Tuning a nanobody against the LprI N-terminal domain-containing protein from Methylobacterium

The starting design is a nanobody that lays all three CDR loops against a largely helical, acidic face of its target, the lysozyme inhibitor LprI N-terminal domain-containing protein from Methylobacterium. All structures and binding effects here are computed, not measured, so they may be mistaken.

Target sequence: MSAATRRAALGAILAAPLASVPAEAIVPAPGQSDLAHACEWASDHWHSISPRCRAENWDDDKLDAEMDLYDEVFERALAEPSATLADLKAKARLCLTDFEAHAFPFRNPEDNSEPDDGTKMVLMVLREVIKLCA

Starting nanobody: QVQLAETGGGLVQPGGARTLSCAASESTSNFLSMGWYRQAPGKPRELVAEIGIYGNTKYGDSLKGRFTISRDNAANTVNLQMNNLAPEDTALYYCNAREHDRGKRSQYWGQGTQVTVSS

The two are predicted to dock like this:
Amino acid sequence: MSAATRRAALGAILAAPLASVPAEAIVPAPGQSDLAHACEWASDHWHSISPRCRAENWDDDKLDAEMDLYDEVFERALAEPSATLADLKAKARLCLTDFEAHAFPFRNPEDNSEPDDGTKMVLMVLREVIKLCA
Amino acid sequence: QVQLAETGGGLVQPGGARTLSCAASESTSNFLSMGWYRQAPGKPRELVAEIGIYGNTKYGDSLKGRFTISRDNAANTVNLQMNNLAPEDTALYYCNAREHDRGKRSQYWGQGTQVTVSS
Repeated sequence: MSAATRRAALGAILAAPLASVPAEAIVPAPGQSDLAHACEWASDHWHSISPRCRAENWDDDKLDAEMDLYDEVFERALAEPSATLADLKAKARLCLTDFEAHAFPFRNPEDNSEPDDGTKMVLMVLREVIKLCA
Repeated sequence: QVQLAETGGGLVQPGGARTLSCAASESTSNFLSMGWYRQAPGKPRELVAEIGIYGNTKYGDSLKGRFTISRDNAANTVNLQMNNLAPEDTALYYCNAREHDRGKRSQYWGQGTQVTVSS
């Protein structure tokens, strides 16, 4: 069993026997933890779902399973505090991703209502964290 | 509590067309998918059509080409266009909605709307 299969701990946590998490994270960026990596993967995974679903015309079971993979990582991120700025940046990106998926201002772009000022501030801070912690 | 309300049923002549509409009590973009099932007397309930959050569709095998499902986000409805109706399409048509929520798999059903195709 090669060292590349050590990602199996995260893959096993996700419980996705046919899911292939890319093995590109052989050497994490300086300051990147396992949490930061997982959050970045989850954000990328979520954004891949829509175009793949459209291109392949997924049924409900397939769509549900792909969203489950995202949910498991999101629940880990919700429970595990950030320890580094890389963690915070990655978690902020994941938070914005989830907000876009479920929040009113991102769910229906044809609705021209503005989010309230509290929501605008939250979104602004998330975007600032992502940019400033680069 | 999610509520689904079907409209558009009734009596129709063979070869005719009809549109069923399902209105949801919350945004249709909150659901993984919405769709239509039907049940004729003495028959099991069967899938007619479903449309997912991203526009992915699936149709029942016996219905290819005659029925079209669409989502109207502005009206908050999911619609079933039925063309070239035949007596075998006579059934109670139910709206269905399925959620994906962390740790929860809920689905909801309307009360149904009757479509009757008779000469």

Numbering runs sequentially along each chain, with no antibody scheme. In CDR1, Leu32 rests on the target's Leu63, Asp64 and Met67. In CDR2, Tyr54 lies across a neighboring helical patch, while Asn56 and Thr57 meet the target's loop at Asn57 and Trp58. CDR3 presents Arg98, His100, Arg102 and Arg105 to a series of target aspartates. Each round makes one replacement in the baseline, meaning the best design so far.

Round 1. Methionine goes in place of Arg102, a CDR3 residue that lies against the target's Phe74 and forms salt bridges with Asp71 and Asp98. Between variant and baseline, the predicted advantage goes to the baseline. Met102 touches Asp71 and Glu75, but the salt bridges and the Phe74 contact are gone. A neutral side chain is probably a poor match for so many carboxylates.

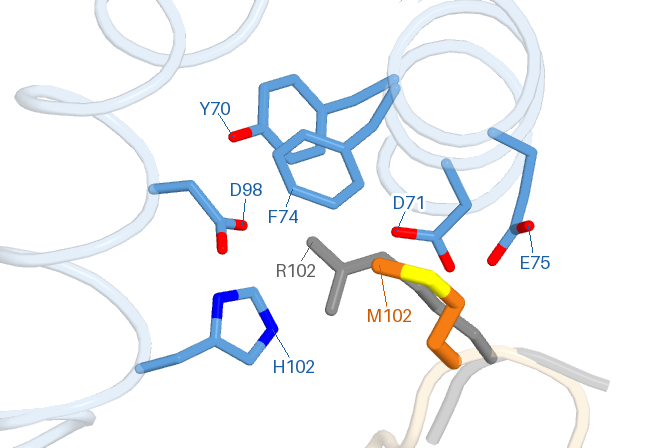
Methionine in place of Arg102 near Asp71, Phe74, Glu75 and Asp98, with the old side chain gray, the new one orange and target residues blue. Only one of the repeated predictions is pictured each time, with dashes for its possible hydrogen bonds; the description keeps to bonds found in a majority of the models.

Round 2. Lysine goes in place of Arg105, which pairs from CDR3 with the target's Asp64 and Asp68. Versus the baseline, this variant is predicted to bind better. Lys105 keeps both salt bridges. Elsewhere, the binder's Glu50 and Arg98 settle against Asp60, and Arg98 gains a salt bridge with Asp61. The smaller charged group may let the surrounding residues seat more closely. Lys105 joins the baseline.

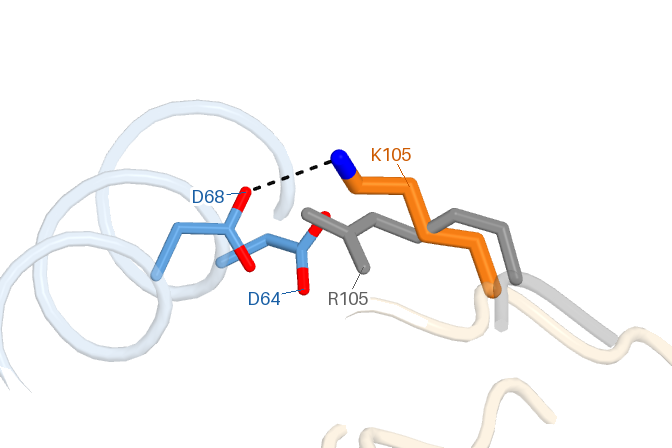
Lysine in place of Arg105, beside the target's Asp64 and Asp68.

Round 3. Phenylalanine goes in place of Leu32, the CDR1 residue resting on the target's Leu63, Asp64 and Met67. In this binder, the replacement leaves predicted binding about the same. The ring reaches Asp60 and Phe106 but gives up Met67, and the binder's Arg98 fits less closely against Asp60. The gains and losses seem to cancel, and Leu32 stays.

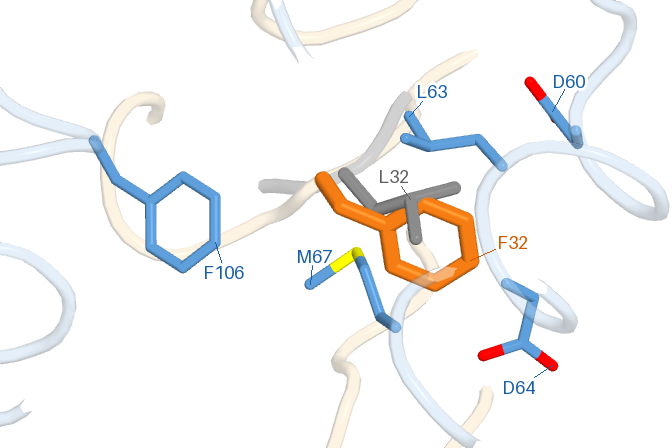
Phenylalanine in place of Leu32, with the target's Asp60, Leu63, Asp64, Met67 and Phe106.

Round 4. Phenylalanine goes in place of Asn30 in CDR1, which hydrogen-bonds to the target's Arg107 in the starting design but only grazes it in the current baseline. The computed verdict is neutral for binding. Phe30 also just brushes Arg107, so the added hydrophobic surface apparently finds little to cover. Asn30 stays.

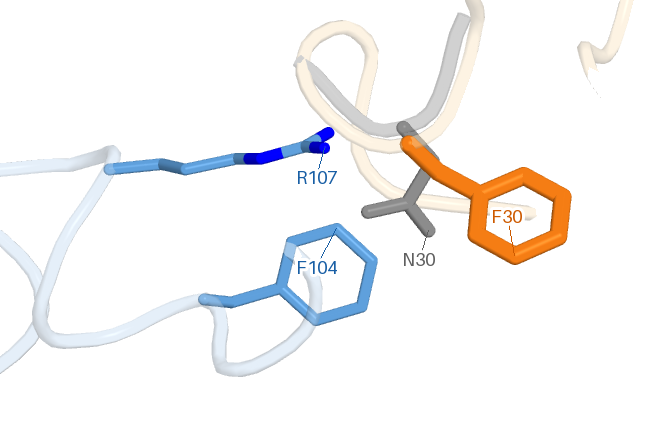
Phenylalanine in place of Asn30, near the target's Phe104 and Arg107.

Round 5. Methionine goes in place of Leu32, which still sits on the target's Leu63, Asp64 and Met67. The thing to know about this replacement is that it strengthens the modelled interaction. Met32 keeps those partners and adds Asp60. The binder's Tyr54 also gains a backbone hydrogen bond to Arg54, though Arg98 eases away from Asp60. Phenylalanine reaches Asp60 too, but loses Met67, so a flexible, unbranched chain may be better at spanning the whole patch. Met32 is carried forward.

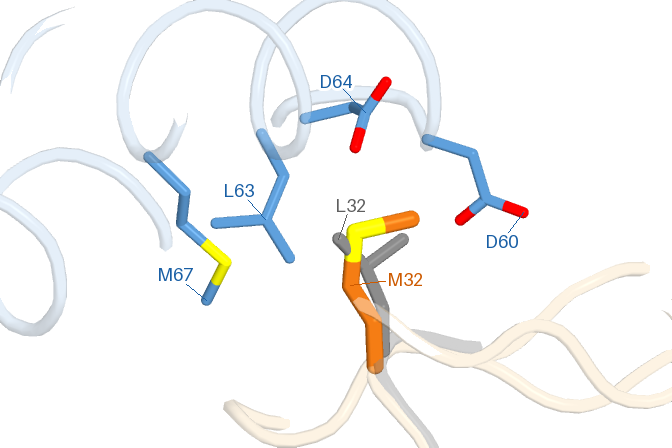
Methionine in place of Leu32, with the target's Asp60, Leu63, Asp64 and Met67.

Round 6. Tryptophan goes in place of Ile53, a CDR2 residue in only glancing contact with the target's Leu63. By the prediction, this variant should bind far less tightly than the baseline. Trp53 does lie against Met67, so the contacts alone do not explain the drop. The large ring may be hard to accommodate between the binder's Met32 and Tyr54. Ile53 stays.

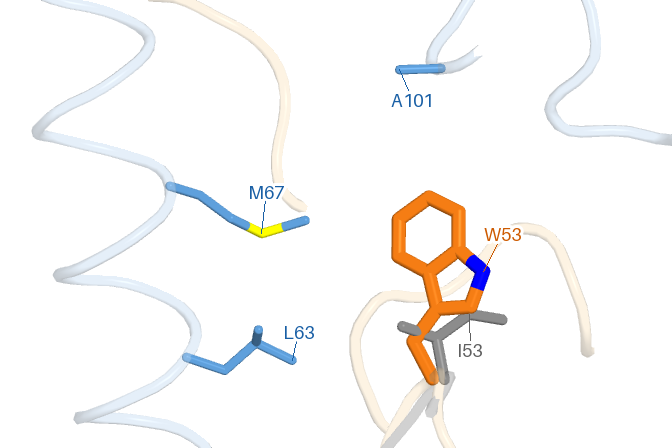
Tryptophan in place of Ile53, near the target's Leu63, Met67 and Ala101.

Round 7. Asparagine goes in place of Tyr54, which reaches from CDR2 across the target's Ile49, Ser50, Cys53, Arg54, Leu63 and Met67. Set against the variant, the baseline has a large predicted advantage. The variant cannot be placed on the target with confidence, so there are no new contacts to interpret. A short polar side chain presumably cannot replace the ring's broad, largely nonpolar footprint.

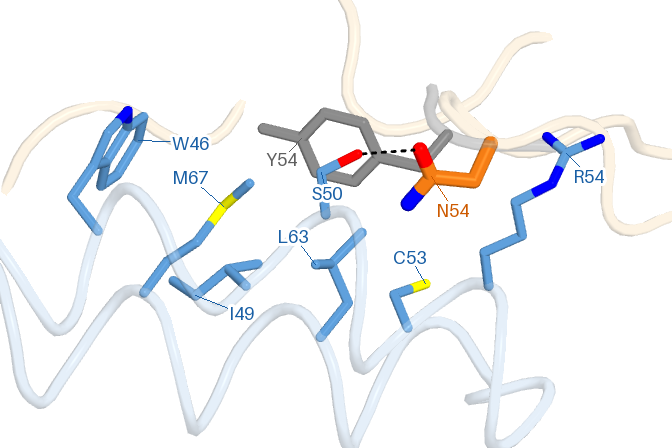
Asparagine in place of Tyr54, with target residues including Ile49, Ser50, Cys53, Leu63 and Met67.

Round 8. Tyrosine goes in place of Lys58, a CDR2 residue that forms a salt bridge with the target's Asp59 in this baseline. Versus the baseline, the variant is predicted to bind much worse. The nanobody adopts a different pose, with Tyr58 against the target's Arg54. The salt bridge is lost, but with the whole binder repositioned, that alone cannot be blamed. The bulky ring may not suit the original arrangement. Lys58 stays.

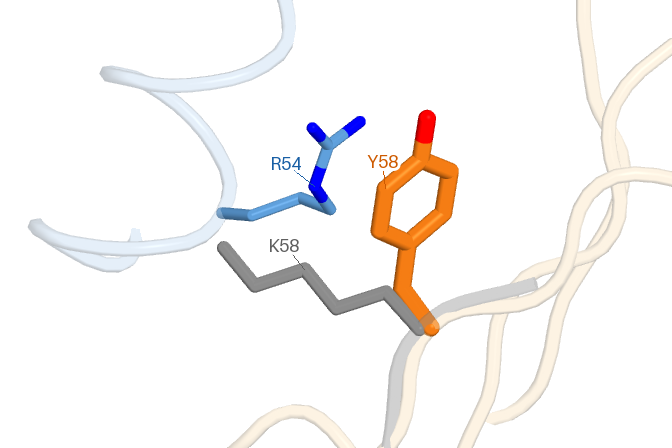
Tyrosine in place of Lys58 near the target's Arg54, with the old binder laid onto the new pose.

Round 9. Asparagine goes in place of Glu50 in CDR2, which hydrogen-bonds to the backbone of the target's Asp60 and sits close to its negative charge. In this binder, the replacement boosts predicted binding. Asn50 hydrogen-bonds to Asp60 without bringing a charge of its own, and relief of that repulsion is the likely benefit. The gain comes even though the binder's Lys58 loses its salt bridge with Asp59 and Tyr54 loses its backbone bond to Arg54. Asn50 joins the baseline.

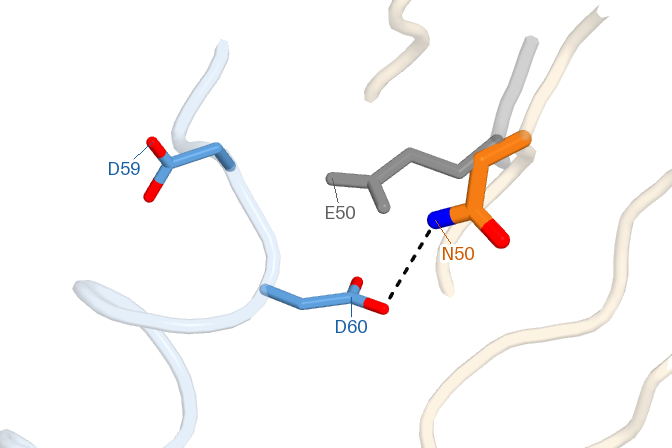
Asparagine in place of Glu50, beside the target's Asp59 and Asp60.

Round 10. Leucine goes in place of Ser29, a CDR1 residue with no lasting contact with the target. This one comes out as destabilizing for modelled binding. Leu29 finds no steady partner either, but the pose shifts. The binder's Phe31 moves onto Trp46, Met67 and Ala101, while Met32 leaves Asp60, Leu63 and Asp64. The harm seems indirect, with CDR1 trading its established seat for a poorer one. Ser29 stays.

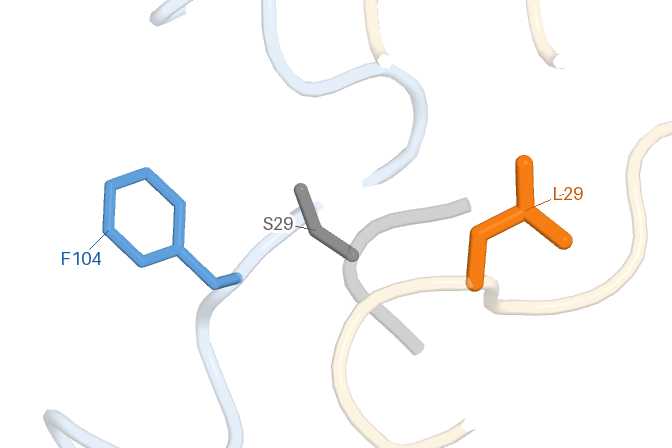
Leucine in place of Ser29, near the target's Phe104.

Round 11. Isoleucine goes in place of Asn56, which rests in CDR2 against the target's Cys53 and Asn57 and hydrogen-bonds to the backbone of Trp58. The thing to know here is that the predicted interaction weakens. Ile56 keeps only the Asn57 contact. The binder's Thr57 also loses its backbone bond to Asn57, although Lys58 moves against Asp59. Isoleucine has no polar group to offer the Trp58 backbone, which probably loosens the hold on this loop.

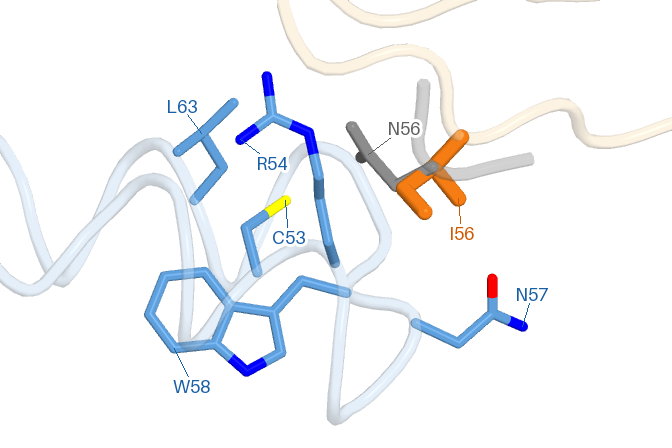
Isoleucine in place of Asn56, with the target's Cys53, Asn57 and Trp58.

Round 12. Threonine goes in place of Lys58, which now only skims the target's Asp59. The variant should bind about as well as the baseline, according to the prediction. Thr58 is just as marginal a contact, and the binder's Tyr54 picks up Met67. The positive charge appears dispensable in this baseline, so the trouble with tyrosine may have more to do with its size. Lys58 is retained.

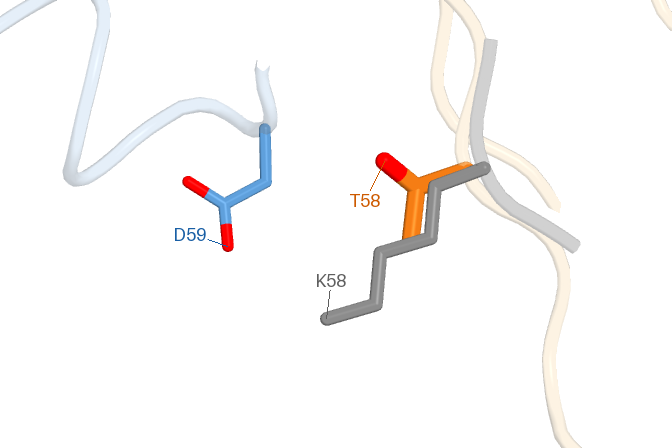
Threonine in place of Lys58, near the target's Asp59.

Round 13. Asparagine again goes in place of Tyr54, this time in the baseline carrying Asn50, where the ring covers the target's Ile49, Ser50, Cys53 and Leu63. The predicted advantage lies heavily with the baseline. Asn54 hydrogen-bonds to Ser50 and touches Cys53, but reaches neither Ile49 nor Leu63. The new bond appears to be poor compensation for uncovering those hydrophobic residues.

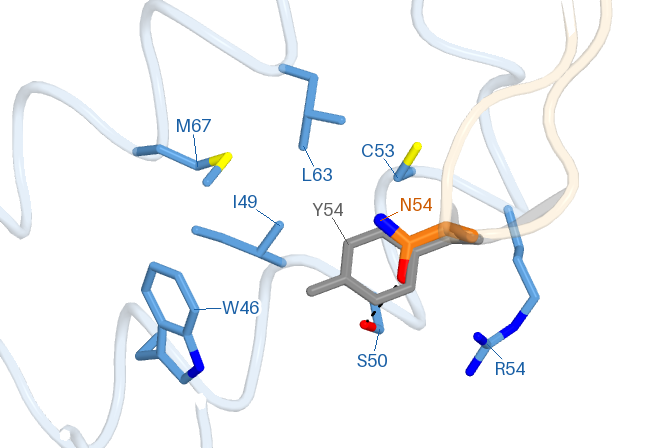
Asparagine in place of Tyr54, with target residues including Ile49, Ser50, Cys53 and Leu63.

Round 14. Serine goes in place of Tyr54, the ring over the target's Ile49, Ser50, Cys53 and Leu63. Versus the baseline, predicted binding is worse. Like asparagine, Ser54 hydrogen-bonds to Ser50 and touches Cys53 while leaving Ile49 and Leu63 behind, which again points to lost nonpolar contact. The contacts do not explain why serine costs less than asparagine.

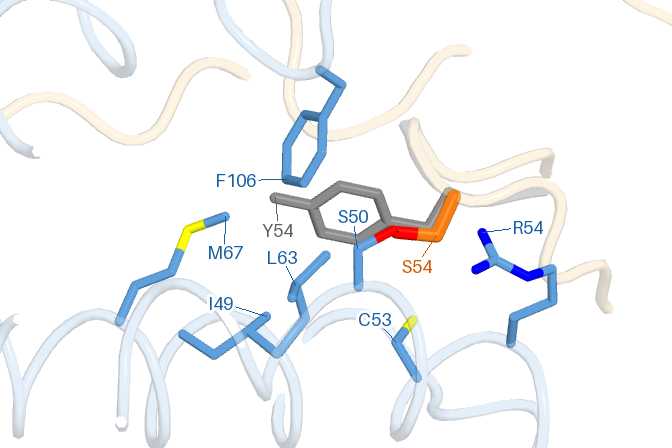
Serine in place of Tyr54, with target residues including Ile49, Ser50, Cys53 and Leu63.

Round 15. Glycine goes in place of Asn56, the binder's link to the target's Cys53, Asn57 and Trp58 backbone. In this binder, the replacement reduces predicted binding. Gly56 hardly reaches any of those residues. Since both a hydrophobic side chain and no side chain fall short, the amide's hydrogen bond and its fit against Cys53 are probably what count. Asn56 stays.

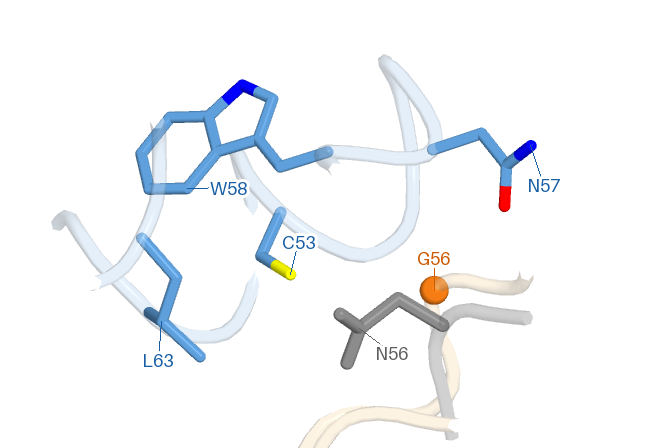
Glycine in place of Asn56, with the target's Cys53, Asn57 and Trp58.

Round 16. Serine goes in place of Asn30, which has no persistent target contact in this baseline. The verdict is neutral for predicted binding. Ser30 makes no steady contact either. Taken with the phenylalanine result, this suggests a peripheral position where size and polarity matter little. The baseline is unchanged.

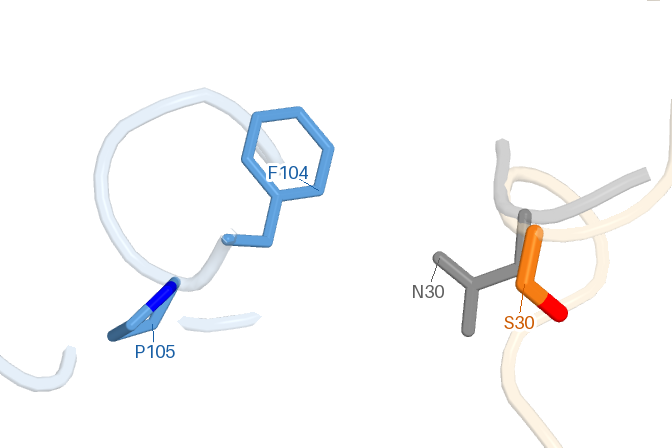
Serine in place of Asn30, near the target's Phe104 and Pro105.

Round 17. Histidine goes in place of Ser29, which still has no steady partner on the target. The thing to know is that this leaves the computed interaction essentially alone. His29 only brushes the target's Arg107. Size alone therefore seems not to be the problem with leucine here, and a polar side chain may be easier to leave exposed. Ser29 stays.

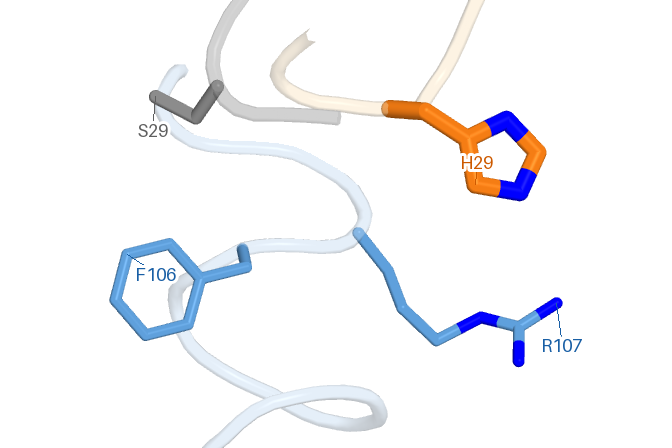
Histidine in place of Ser29 near the target's Phe106 and Arg107, with the old binder laid onto the new pose.

Round 18. Glycine goes in place of Tyr54, removing the side chain that covers the target's Ile49, Ser50, Cys53 and Leu63. The variant is expected to bind far less tightly than the baseline. Gly54 offers only a backbone hydrogen bond to Arg54. The binder's Ile53 moves onto Leu63 and His100 gains a bond to Asp68, but these apparently cannot make up for the missing ring.

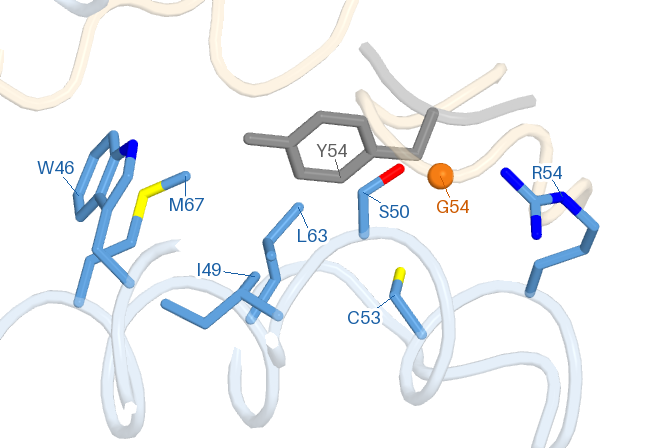
Glycine in place of Tyr54, with target residues including Ile49, Ser50, Cys53, Arg54 and Leu63.

The best design overall is the baseline from round 9, with lysine in place of Arg105, methionine in place of Leu32 and asparagine in place of Glu50. It is predicted to bind far better than the starting design, with moderate confidence in the modelled interface.

Final nanobody: QVQLAETGGGLVQPGGARTLSCAASESTSNFMSMGWYRQAPGKPRELVANIGIYGNTKYGDSLKGRFTISRDNAANTVNLQMNNLAPEDTALYYCNAREHDRGKKSQYWGQGTQVTVSS

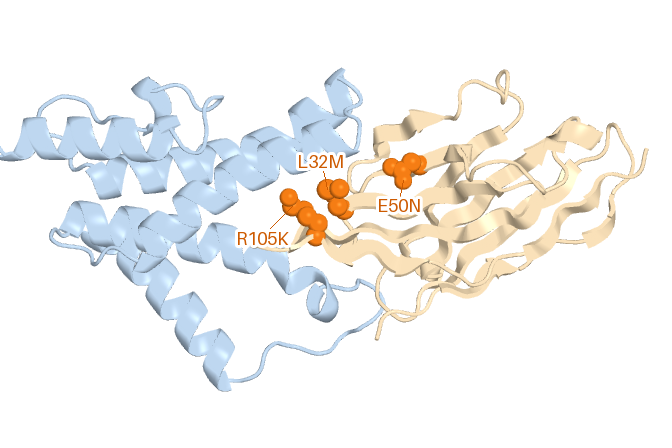
The final complex, with the target pale blue, the binder pale orange and the side chains that differ from the start shown as orange spheres.

So what does this target want? The predictions favor a broad aromatic side chain at binder position 54, where tyrosine covers the target's Ile49, Ser50, Cys53 and Leu63, and a flexible hydrophobic one at 32, where methionine spans Asp60, Leu63, Asp64 and Met67. They favor asparagine at 56 to hold the Trp58 backbone, and a neutral hydrogen-bonding residue at 50 to face Asp60.

Along the acidic stretch, they favor positive charge in CDR3, with Arg102 meeting Asp71, Glu75 and Asp98, and Lys105 meeting Asp64 and Asp68. The binder's Ser33 and Arg98 also engage Asp60, Thr57 bonds to Asn57, and His100 bonds to Asp64 and Asp71, though none of these positions is varied here. Position 30 looks tolerant.

The predictions argue against a negative charge beside Asp60, a small side chain at 54, and losing the amide at 56 or the charge at 102. They also disfavor large rings at 53 and 58 and leucine at 29, all positions where an added side chain can cost far more than its few direct contacts would suggest.